Student: The target is a TetR family transcriptional regulator from Actinomycetes: MTIAELEQFRAPRPRRADGARNFDAIVLAARAAFRRDGADVALEAIADAAGVGIATLYRNFPTRESLIQHLYIDEIESIVADAQAVEGLEPWPALLAWMHRFADRIGAKNALATTLDPSGDVYEACTRTIIATALPIVERARAAGELDPGISESDLTRGVYGIATMPVDSETQRHRVLDALMAGMRRG

The starting nanobody is: EVQLVESGGGLVQPGGSLRLSCAASGRTGKIYSMAWFRQAPGQEREFVAGILSLVDYTLYADSVRGRFTNSRDNSKNTLYLQMNSLRAEDTAVYYCAATRQIYWFVPEEEDDFDYWGQGTLVTVSS

A model of the two together, with the target as the first chain:
């Protein structure tokens, strides 16, 4: 439903093969650079890693924001796809698996979520899409009686988001802490 | 500033119905959640029902689920609470609350809401 809403915010991908290769190389290099070096990575470094000139980068992504938006929308689409991947699991295992995948995609090493304007249309549309994707999974677990009665769904989502975005020594640490949180929130 | 005005409270017999309204006025752009809370005498204020405007989702406290229906007219920034099958324990002052902050799930704590109405009294008594 909300995936189509996000397409309006994407930079157009060139139809010609050579332009499309440059566009895709920029996206790949940018994703790696933002994950490695954070929000402040120089666009010149991204262009260099992609094997294109800085002018070519700006022709495809006129602003830093347009590149960040494009990458963030890719992550949101992956979050939506991950919901399908957990459909066959029992309610709590599905919630747990999806929350781990969510943490991988939105985690603190991915600075994209923290650089979007919180009052902007892109942030609002992405947030709507995440919520619409998460709600059925959370509600399925609650309806099955698996959420501790003393824990609200707001507690759950805030706790998971906090762990997904916190600084960590390793991704193994993030997932270990998420497991501990989720075990504590499960009806005993 | 956002101003919230509740109405529709009153005296009703057990098993009866009431409909509460909360009209939001002032700078009502980007109100992302609205909720009803209630406070019975000698009790802490408790969450009753709330809505996320971004996804049109309503959450109910277990004590009212199936009896109360929460809805919102987004074009008017008005929140409604239809209360059916009322019981003596539903007697309370009912408060409307709102926030401009985006939450990923319905916020349920007093501190999550920025704006509050004055309350409307609902009394369920024979």
């Amino acid at each position: 439903m909300t995936i189509a809403e996000l397409e309006q915010f994407r930079a157009p991908r060139p139809r010609r093969a050579d332009g499309a290769r440059n566009f895709d190389a920029i996206v790949l290099a940018a994703r790696a650079a933002f994950r490695r070096d954070g929000a402040d990575v120089a666009l010149e470094a991204i262009a260099d890693a992609a094997g294109v000139g800085i002018a070519t980068l700006y022709r495809n992504f006129p602003t830093r924001e347009s590149l960040i938006q494009h990458l963030y929308i890719d992550e949101i689409e992956s979050i939506v796809a991950d919901a399908q991947a957990v459909e066959g699991l029992e309610p709590w295992p599905a919630l747990l698996a999806w929350m781990h995948r969510f943490a991988d995609r939105i985690g603190a090493k991915n600075a994209l979520a923290t650089t979007l304007d919180p009052s902007g249309d892109v942030y609002e549309a992405c947030t709507r899409t995440i919520i619409a994707t998460a709600l059925p999974i959370v509600e399925r677990a609650r309806a099955a009686g698996e959420l501790d009665p003393g824990i609200s769904e707001s507690d759950l989502t805030r706790g998971v988001y906090g762990i997904a975005t916190m600084p960590v020594d390793s991704e193994t640490q993030r997932h270990r802490v998420l497991d501990a949180l989720m075990a504590g929130m499960r009806r005993g | 500033e956002v101003q919230l005005v509740e109405s529709g409270g009153g005296l009703v017999q057990p098993g009866g119905s009431l409909r509460l309204s909360c009209a939001a006025s002032g700078r009502t752009g980007k109100i992302y959640s609205m909720a009803w809370f209630r406070q019975a005498p000698g009790q802490e204020r408790e969450f009753v029902a709330g809505i996320l405007s971004l996804v049109d989702y309503t959450l109910y406290a277990d004590s009212v689920r199936g009896r109360f229906t929460n809805s919102r007219d987004n074009s008017k920034n008005t929140l409604y609470l239809q209360m059916n099958s009322l019981r003596a324990e539903d007697t309370a002052v009912y408060y409307c609350a709102a926030t401009r902050q985006i939450y990923w799930f319905v916020p349920e704590e007093e501190d999550d809401f920025d704006y509050w109405g004055q309350g409307t009294l609902v009394t369920v008594s024979s």

Tutor: All the structures and binding changes here are a model's predictions, not experimental observations.

Student: Numbering sequentially along each chain, the first step edits the nanobody with Y32N in CDR1 and D112M in CDR3. Is this variant a weaker or stronger partner for the target?

Tutor: Much weaker, the model predicts. Y32 grazes the target's E124, and D112 forms a salt bridge with its R158, which uncharged methionine cannot replace. The variant has no reliable pose, and with two edits together I cannot assign the blame. The start remains the working design.

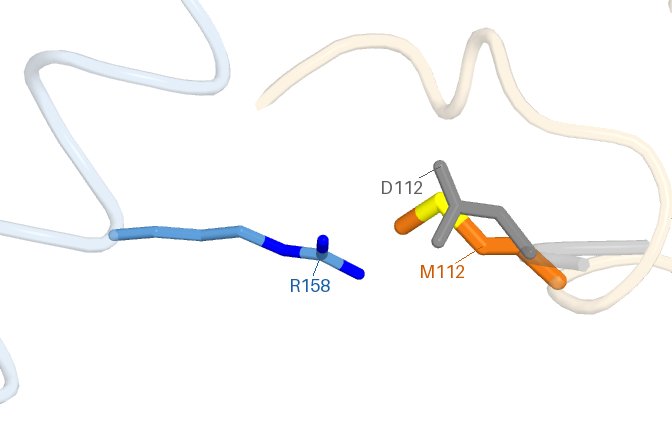
D112M beside the target's R158, with the old side chain gray, the new one orange and target residues blue. Each close-up shows one of several predicted models, with close polar atoms joined by dashes; some don't hold up in repeat predictions, and the text doesn't count them.

Student: Where does Y32M alone land relative to the working design?

Tutor: Far below it in predicted binding, with no dependable pose. Methionine swaps a flat, rigid ring for a flexible chain. The ring's shape may matter, since its light touch on the target's E124 hardly explains such a loss.

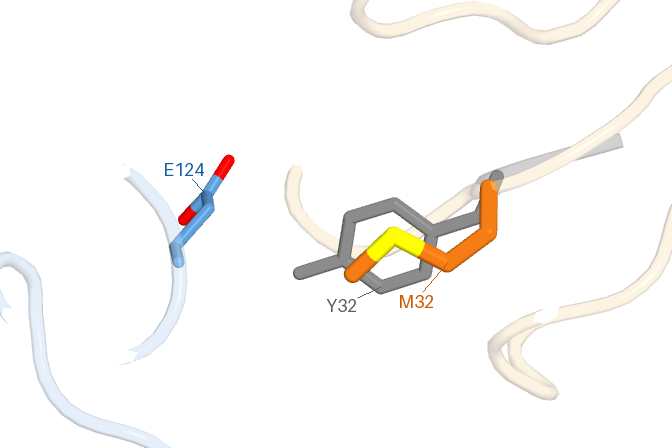
Y32M near the target's E124.

Student: Might L54Q, in CDR2, be expected to bind more poorly?

Tutor: Yes, far poorer binding is expected. L54 rests against the target's E124 and T127, and its backbone hydrogen-bonds to R128. With glutamine the model finds no convincing placement. A polar amide may be a poor substitute for leucine's compact, branched hydrocarbon.

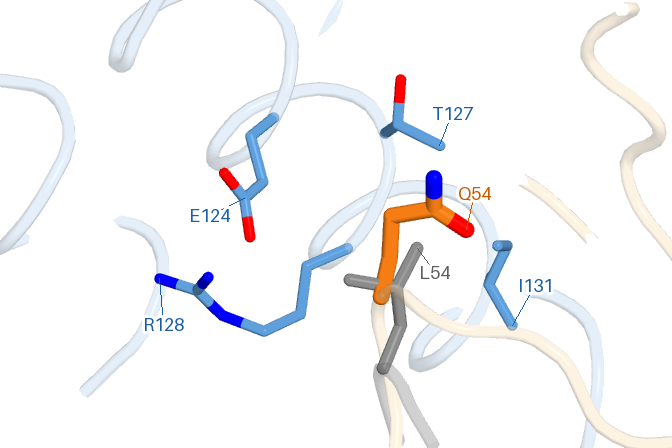
L54Q with the target's E124, T127, R128 and I131.

Student: I would like to know how K30M in CDR1, together with L59D in CDR2, compares in affinity.

Tutor: The pair outperforms the start in prediction and becomes the working design. K30 gives up a salt bridge to the target's E124 and a hydrogen bond to the S119 backbone, while M30 lies against P118 and S119. L59 only brushes the target's R142, and D59 has no lasting contact.

Elsewhere, the nanobody's Y32, L54 and I102 gain packing against the target's T127, R128 and I131, respectively. Its Y103 and D112 lose their interactions with R158, and its W104 leaves I130. The interface rearranges, and this step cannot credit either edit alone.

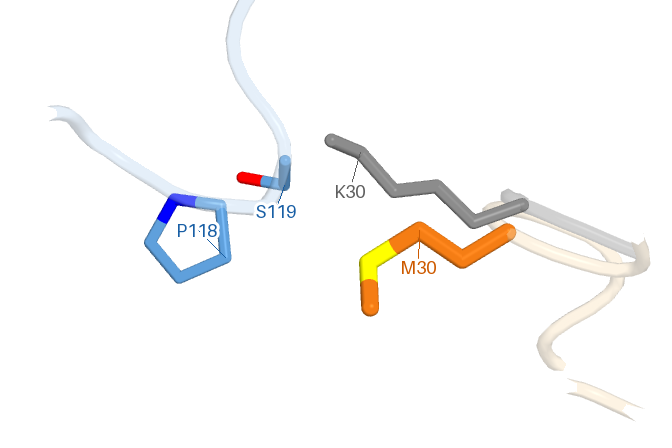
K30M by the target's P118 and S119, with the old binder laid onto the new pose.

Student: Does Y103T, in CDR3, make a weaker or stronger partner?

Tutor: Weaker, by prediction. In the working design, Y103 lies against the target's E153 and S154 and hydrogen-bonds to R158. Threonine keeps a hydroxyl but probably lacks the reach, only skimming the target's I131 and T157. The nanobody's Q101 picks up a hydrogen bond to R158, but its I102 shifts away from T127 and I131.

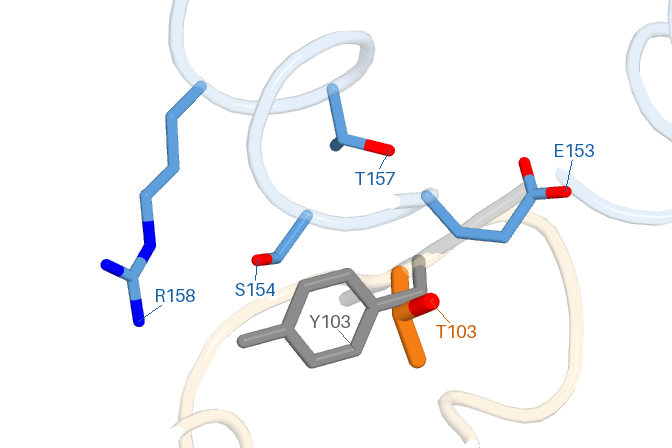
Y103T among the target's E153, S154, T157 and R158.

Student: Where does L54F land?

Tutor: Far below the working design, in the model. Leucine fits against the target's E124, T127 and R128, whereas phenylalanine yields no trustworthy pose. Both are hydrophobic, so this site appears to select for size and shape too.

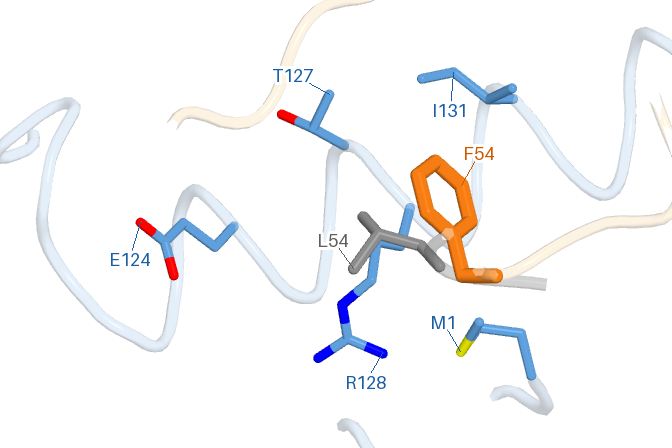
L54F with the target's E124, T127, R128 and I131.

Student: Might D112T be expected to bind more poorly?

Tutor: Yes, poorer binding is expected. D112 now hydrogen-bonds to the target's S154, which threonine scarcely reaches, and the nanobody's W104 loses contact with the target's V160 and Y161. The carboxylate may help hold CDR3 in position even without its original salt bridge.

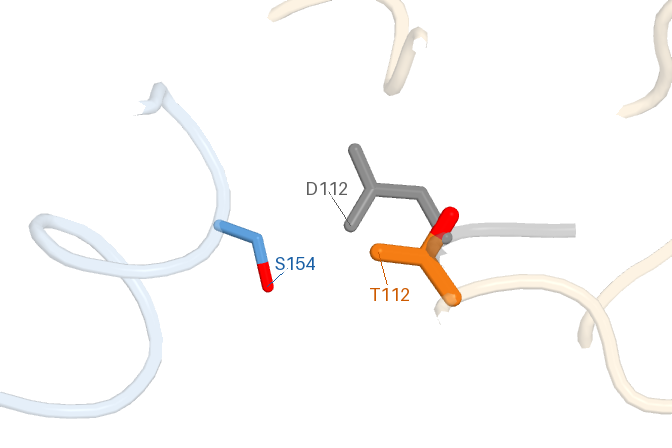
D112T beside the target's S154.

Student: How does V106M, also in CDR3, compare in affinity?

Tutor: It is predicted to fall far short, with no reliable pose. V106 makes only glancing contact with the target's E153, so the contacts do not explain this. Perhaps the short, branched valine supports the loop's shape.

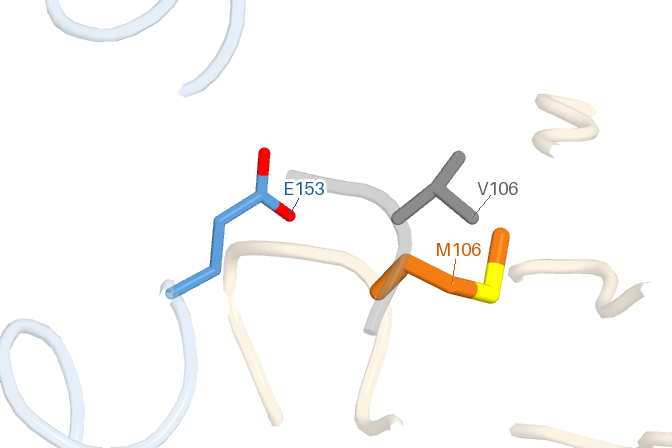
V106M near the target's E153.

Student: Is E109S, further along that loop, a weaker or stronger partner?

Tutor: Weaker, the prediction suggests. Glutamate just reaches the target's S152, while the shorter, neutral serine holds no steady contact. The nanobody's M30 also slips off the target's S119. These small changes give no clear cause.

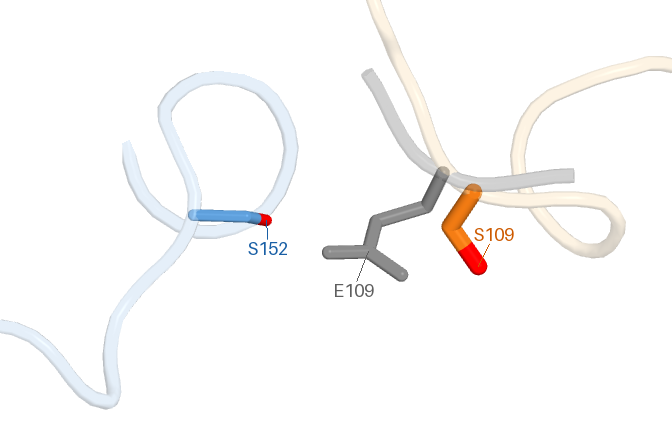
E109S near the target's S152.

Student: Where does F105W, in CDR3, land?

Tutor: Below the working design in computed binding. F105 nestles against the target's L135, E139, R142 and E153, with a backbone hydrogen bond to E153. Tryptophan keeps touching R142 and E153 and reaches V138, L147 and L156, but loses L135, E139 and that bond. The nanobody's Y57 also loses its hydrogen bond to E139. The larger ring seems to gain new neighbours at the expense of a better fit.

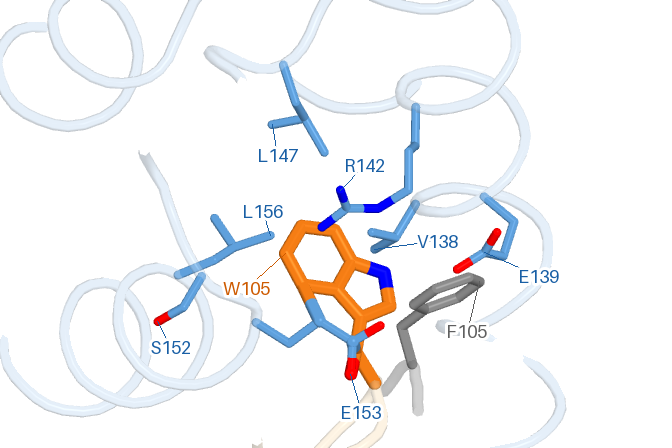
F105W among the target's V138, E139, R142, L147, E153 and L156.

Student: Might Y32W be expected to bind more poorly?

Tutor: Yes, it is expected to bind far more poorly. Y32 now leans on the target's T127, and tryptophan leaves the complex without a credible pose. Being aromatic is apparently not enough, and the double ring may be too bulky.

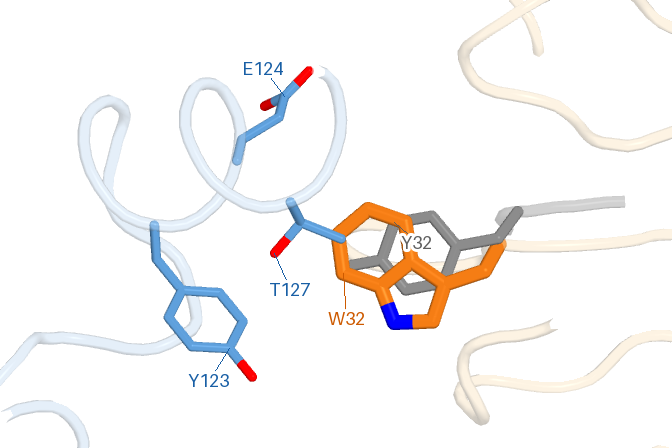
Y32W by the target's Y123, E124 and T127.

Student: I would like to know how Q101F, in CDR3, compares in affinity.

Tutor: It outperforms the working design in prediction and takes its place. Glutamine has no persistent target contact, but phenylalanine settles against the target's R158. An aromatic face suits arginine's long chain and flat, charged end. The neighbouring Y103 also gains packing against the target's T157 and R158, which plausibly helps offset M30 leaving the target's S119.

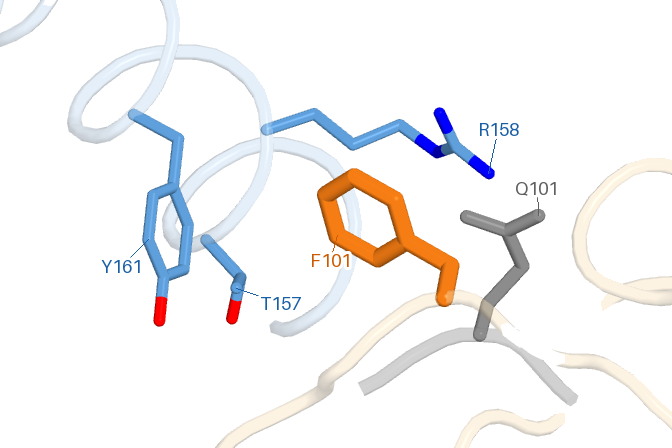
Q101F with the target's T157, R158 and Y161.

Student: Is the nanobody with I102L, next door, a weaker or stronger partner?

Tutor: Weaker, according to the model. Both side chains touch the target's T127 and I131, but the nanobody's W104 loses the target's Y161. Moving the branch point may nudge the loop, though the edited residue's own contacts reveal no difference.

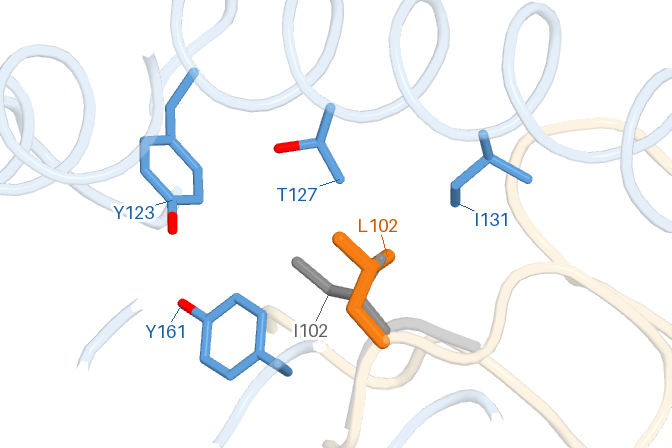
I102L with the target's Y123, T127, I131 and Y161.

Student: Where does W104F, in CDR3, land?

Tutor: Above the working design in predicted binding, so it is carried forward. Tryptophan touches the target's W98, M99, F102, A134, T157, V160 and Y161, and hydrogen-bonds to Y161. Phenylalanine loses that bond and contacts the target's F102, I130 and A134. The smaller ring may sit more comfortably in this largely hydrophobic pocket, although the contacts alone would not suggest a gain.

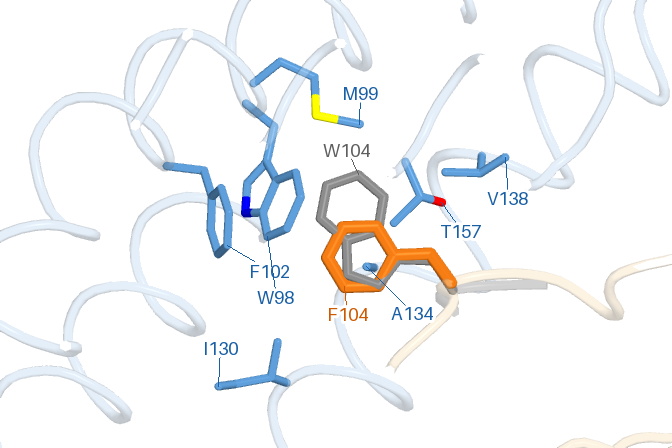
W104F among the target's W98, M99, F102, I130, A134 and T157.

Student: Might Y32N, now on its own, be expected to bind more poorly?

Tutor: Yes, poorer binding is expected. Tyrosine's packing against the target's T127 dwindles to a faint touch with asparagine, though the nanobody's F104 gains the target's V138. The loss is milder than in the first step, but that variant also had D112M and a different background. Tyrosine seems to fill this space better than any replacement tried.

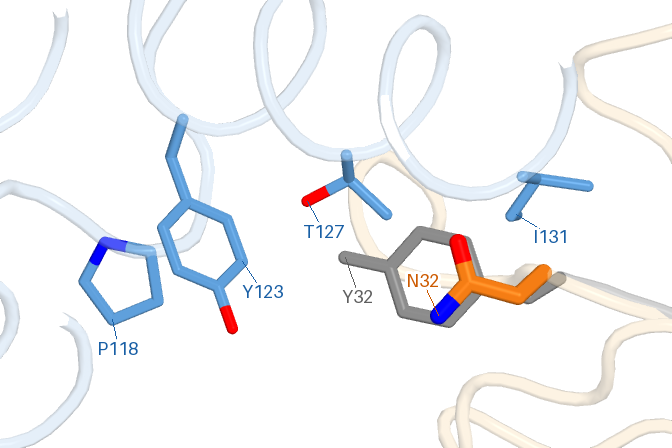
Y32N near the target's P118, Y123, T127 and I131.

Student: How does L52I, in CDR2, compare in affinity?

Tutor: It falls short in the prediction. Leucine lightly touches the target's I131 and L135, while isoleucine presses more closely on I131 alone. Spanning both may matter, or branching nearer the backbone may disturb the loop. The contacts do not settle it.

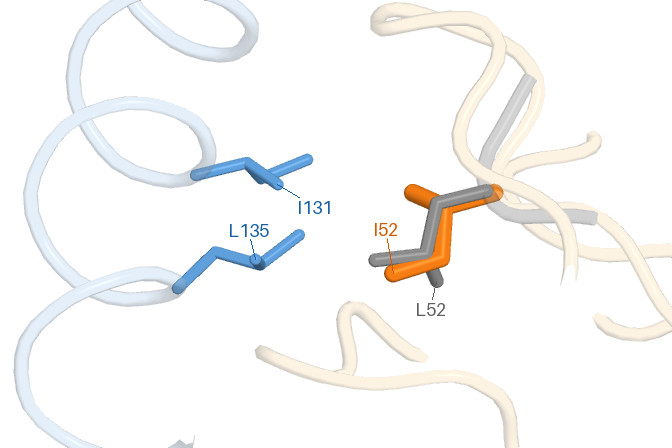
L52I beside the target's I131 and L135.

Student: Is L54Y a weaker or stronger partner?

Tutor: Much weaker, the model indicates. Leucine fits against the target's E124, T127 and R128, with a backbone hydrogen bond to R128, and tyrosine gives no dependable pose. Taken with glutamine and phenylalanine, this suggests a site that needs both leucine's compactness and its nonpolar surface.

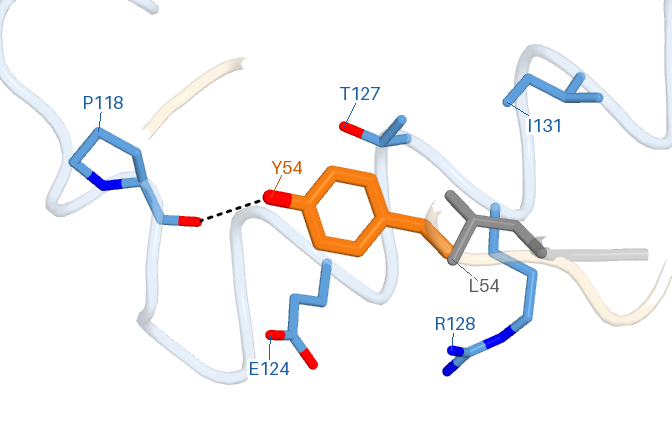
L54Y with the target's E124, T127, R128 and I131.

Student: Where does D59L, which restores the original leucine, land?

Tutor: Above the working design in predicted binding, and it is kept. Aspartate makes no steady contact, while leucine brushes the target's R142, and the nanobody's F104 gains packing against the target's T157. So light a touch leaves the cause uncertain. The result does suggest that K30M drove the earlier paired gain, although the background has changed since.

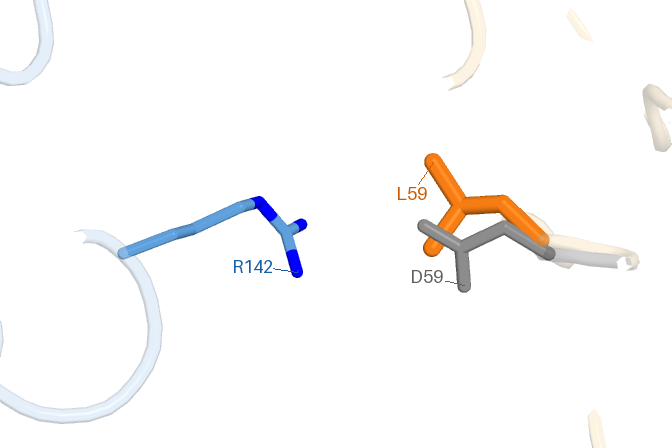
D59L near the target's R142.

Student: Which design is best overall?

Tutor: This last one, which carries K30M, Q101F and W104F. It has a confidently modelled interface and is predicted to bind far better than the start. Its sequence is: EVQLVESGGGLVQPGGSLRLSCAASGRTGMIYSMAWFRQAPGQEREFVAGILSLVDYTLYADSVRGRFTNSRDNSKNTLYLQMNSLRAEDTAVYYCAATRFIYFFVPEEEDDFDYWGQGTLVTVSS

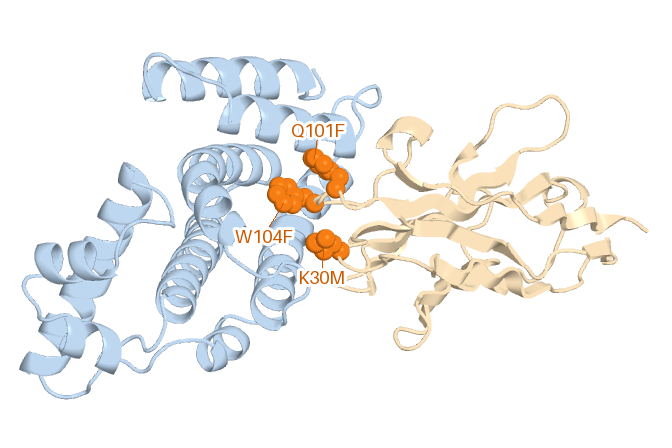
The final complex, with the target pale blue, the binder pale orange and side chains that differ from the start as orange spheres.

Student: What does this target want from a binder?

Tutor: The predictions favor closely fitted hydrophobic and aromatic side chains against its helices. In CDR3, F104 occupies the pocket lined by the target's W98, M99, F102, I130, A134 and T157, and F105 covers the patch around L135, V138 and R142. At both positions, phenylalanine is preferred to tryptophan. The nanobody's aromatic F101 and Y103 meet the target's R158, and its I102 spans T127 and I131.

In CDR1 and CDR2, the predictions favor methionine at 30 by the target's P118, tyrosine at 32 against T127, and leucines at 52, 54 and 59. The nanobody's V55 also touches the target's I131 and A132, though it is never varied. Hydrogen bonds accompany this packing, from the nanobody's Y57, Y103 and D112 to the target's E139, R158 and S154, respectively.

The largest predicted losses warn against rings or glutamine at nanobody position 54, methionine or tryptophan at 32, and methionine at 106. Swapping leucine and isoleucine at 52 or 102, or trimming Y103, E109 or D112, is also disfavored. A side chain's fit appears to matter more here than its bulk or the number of residues it touches.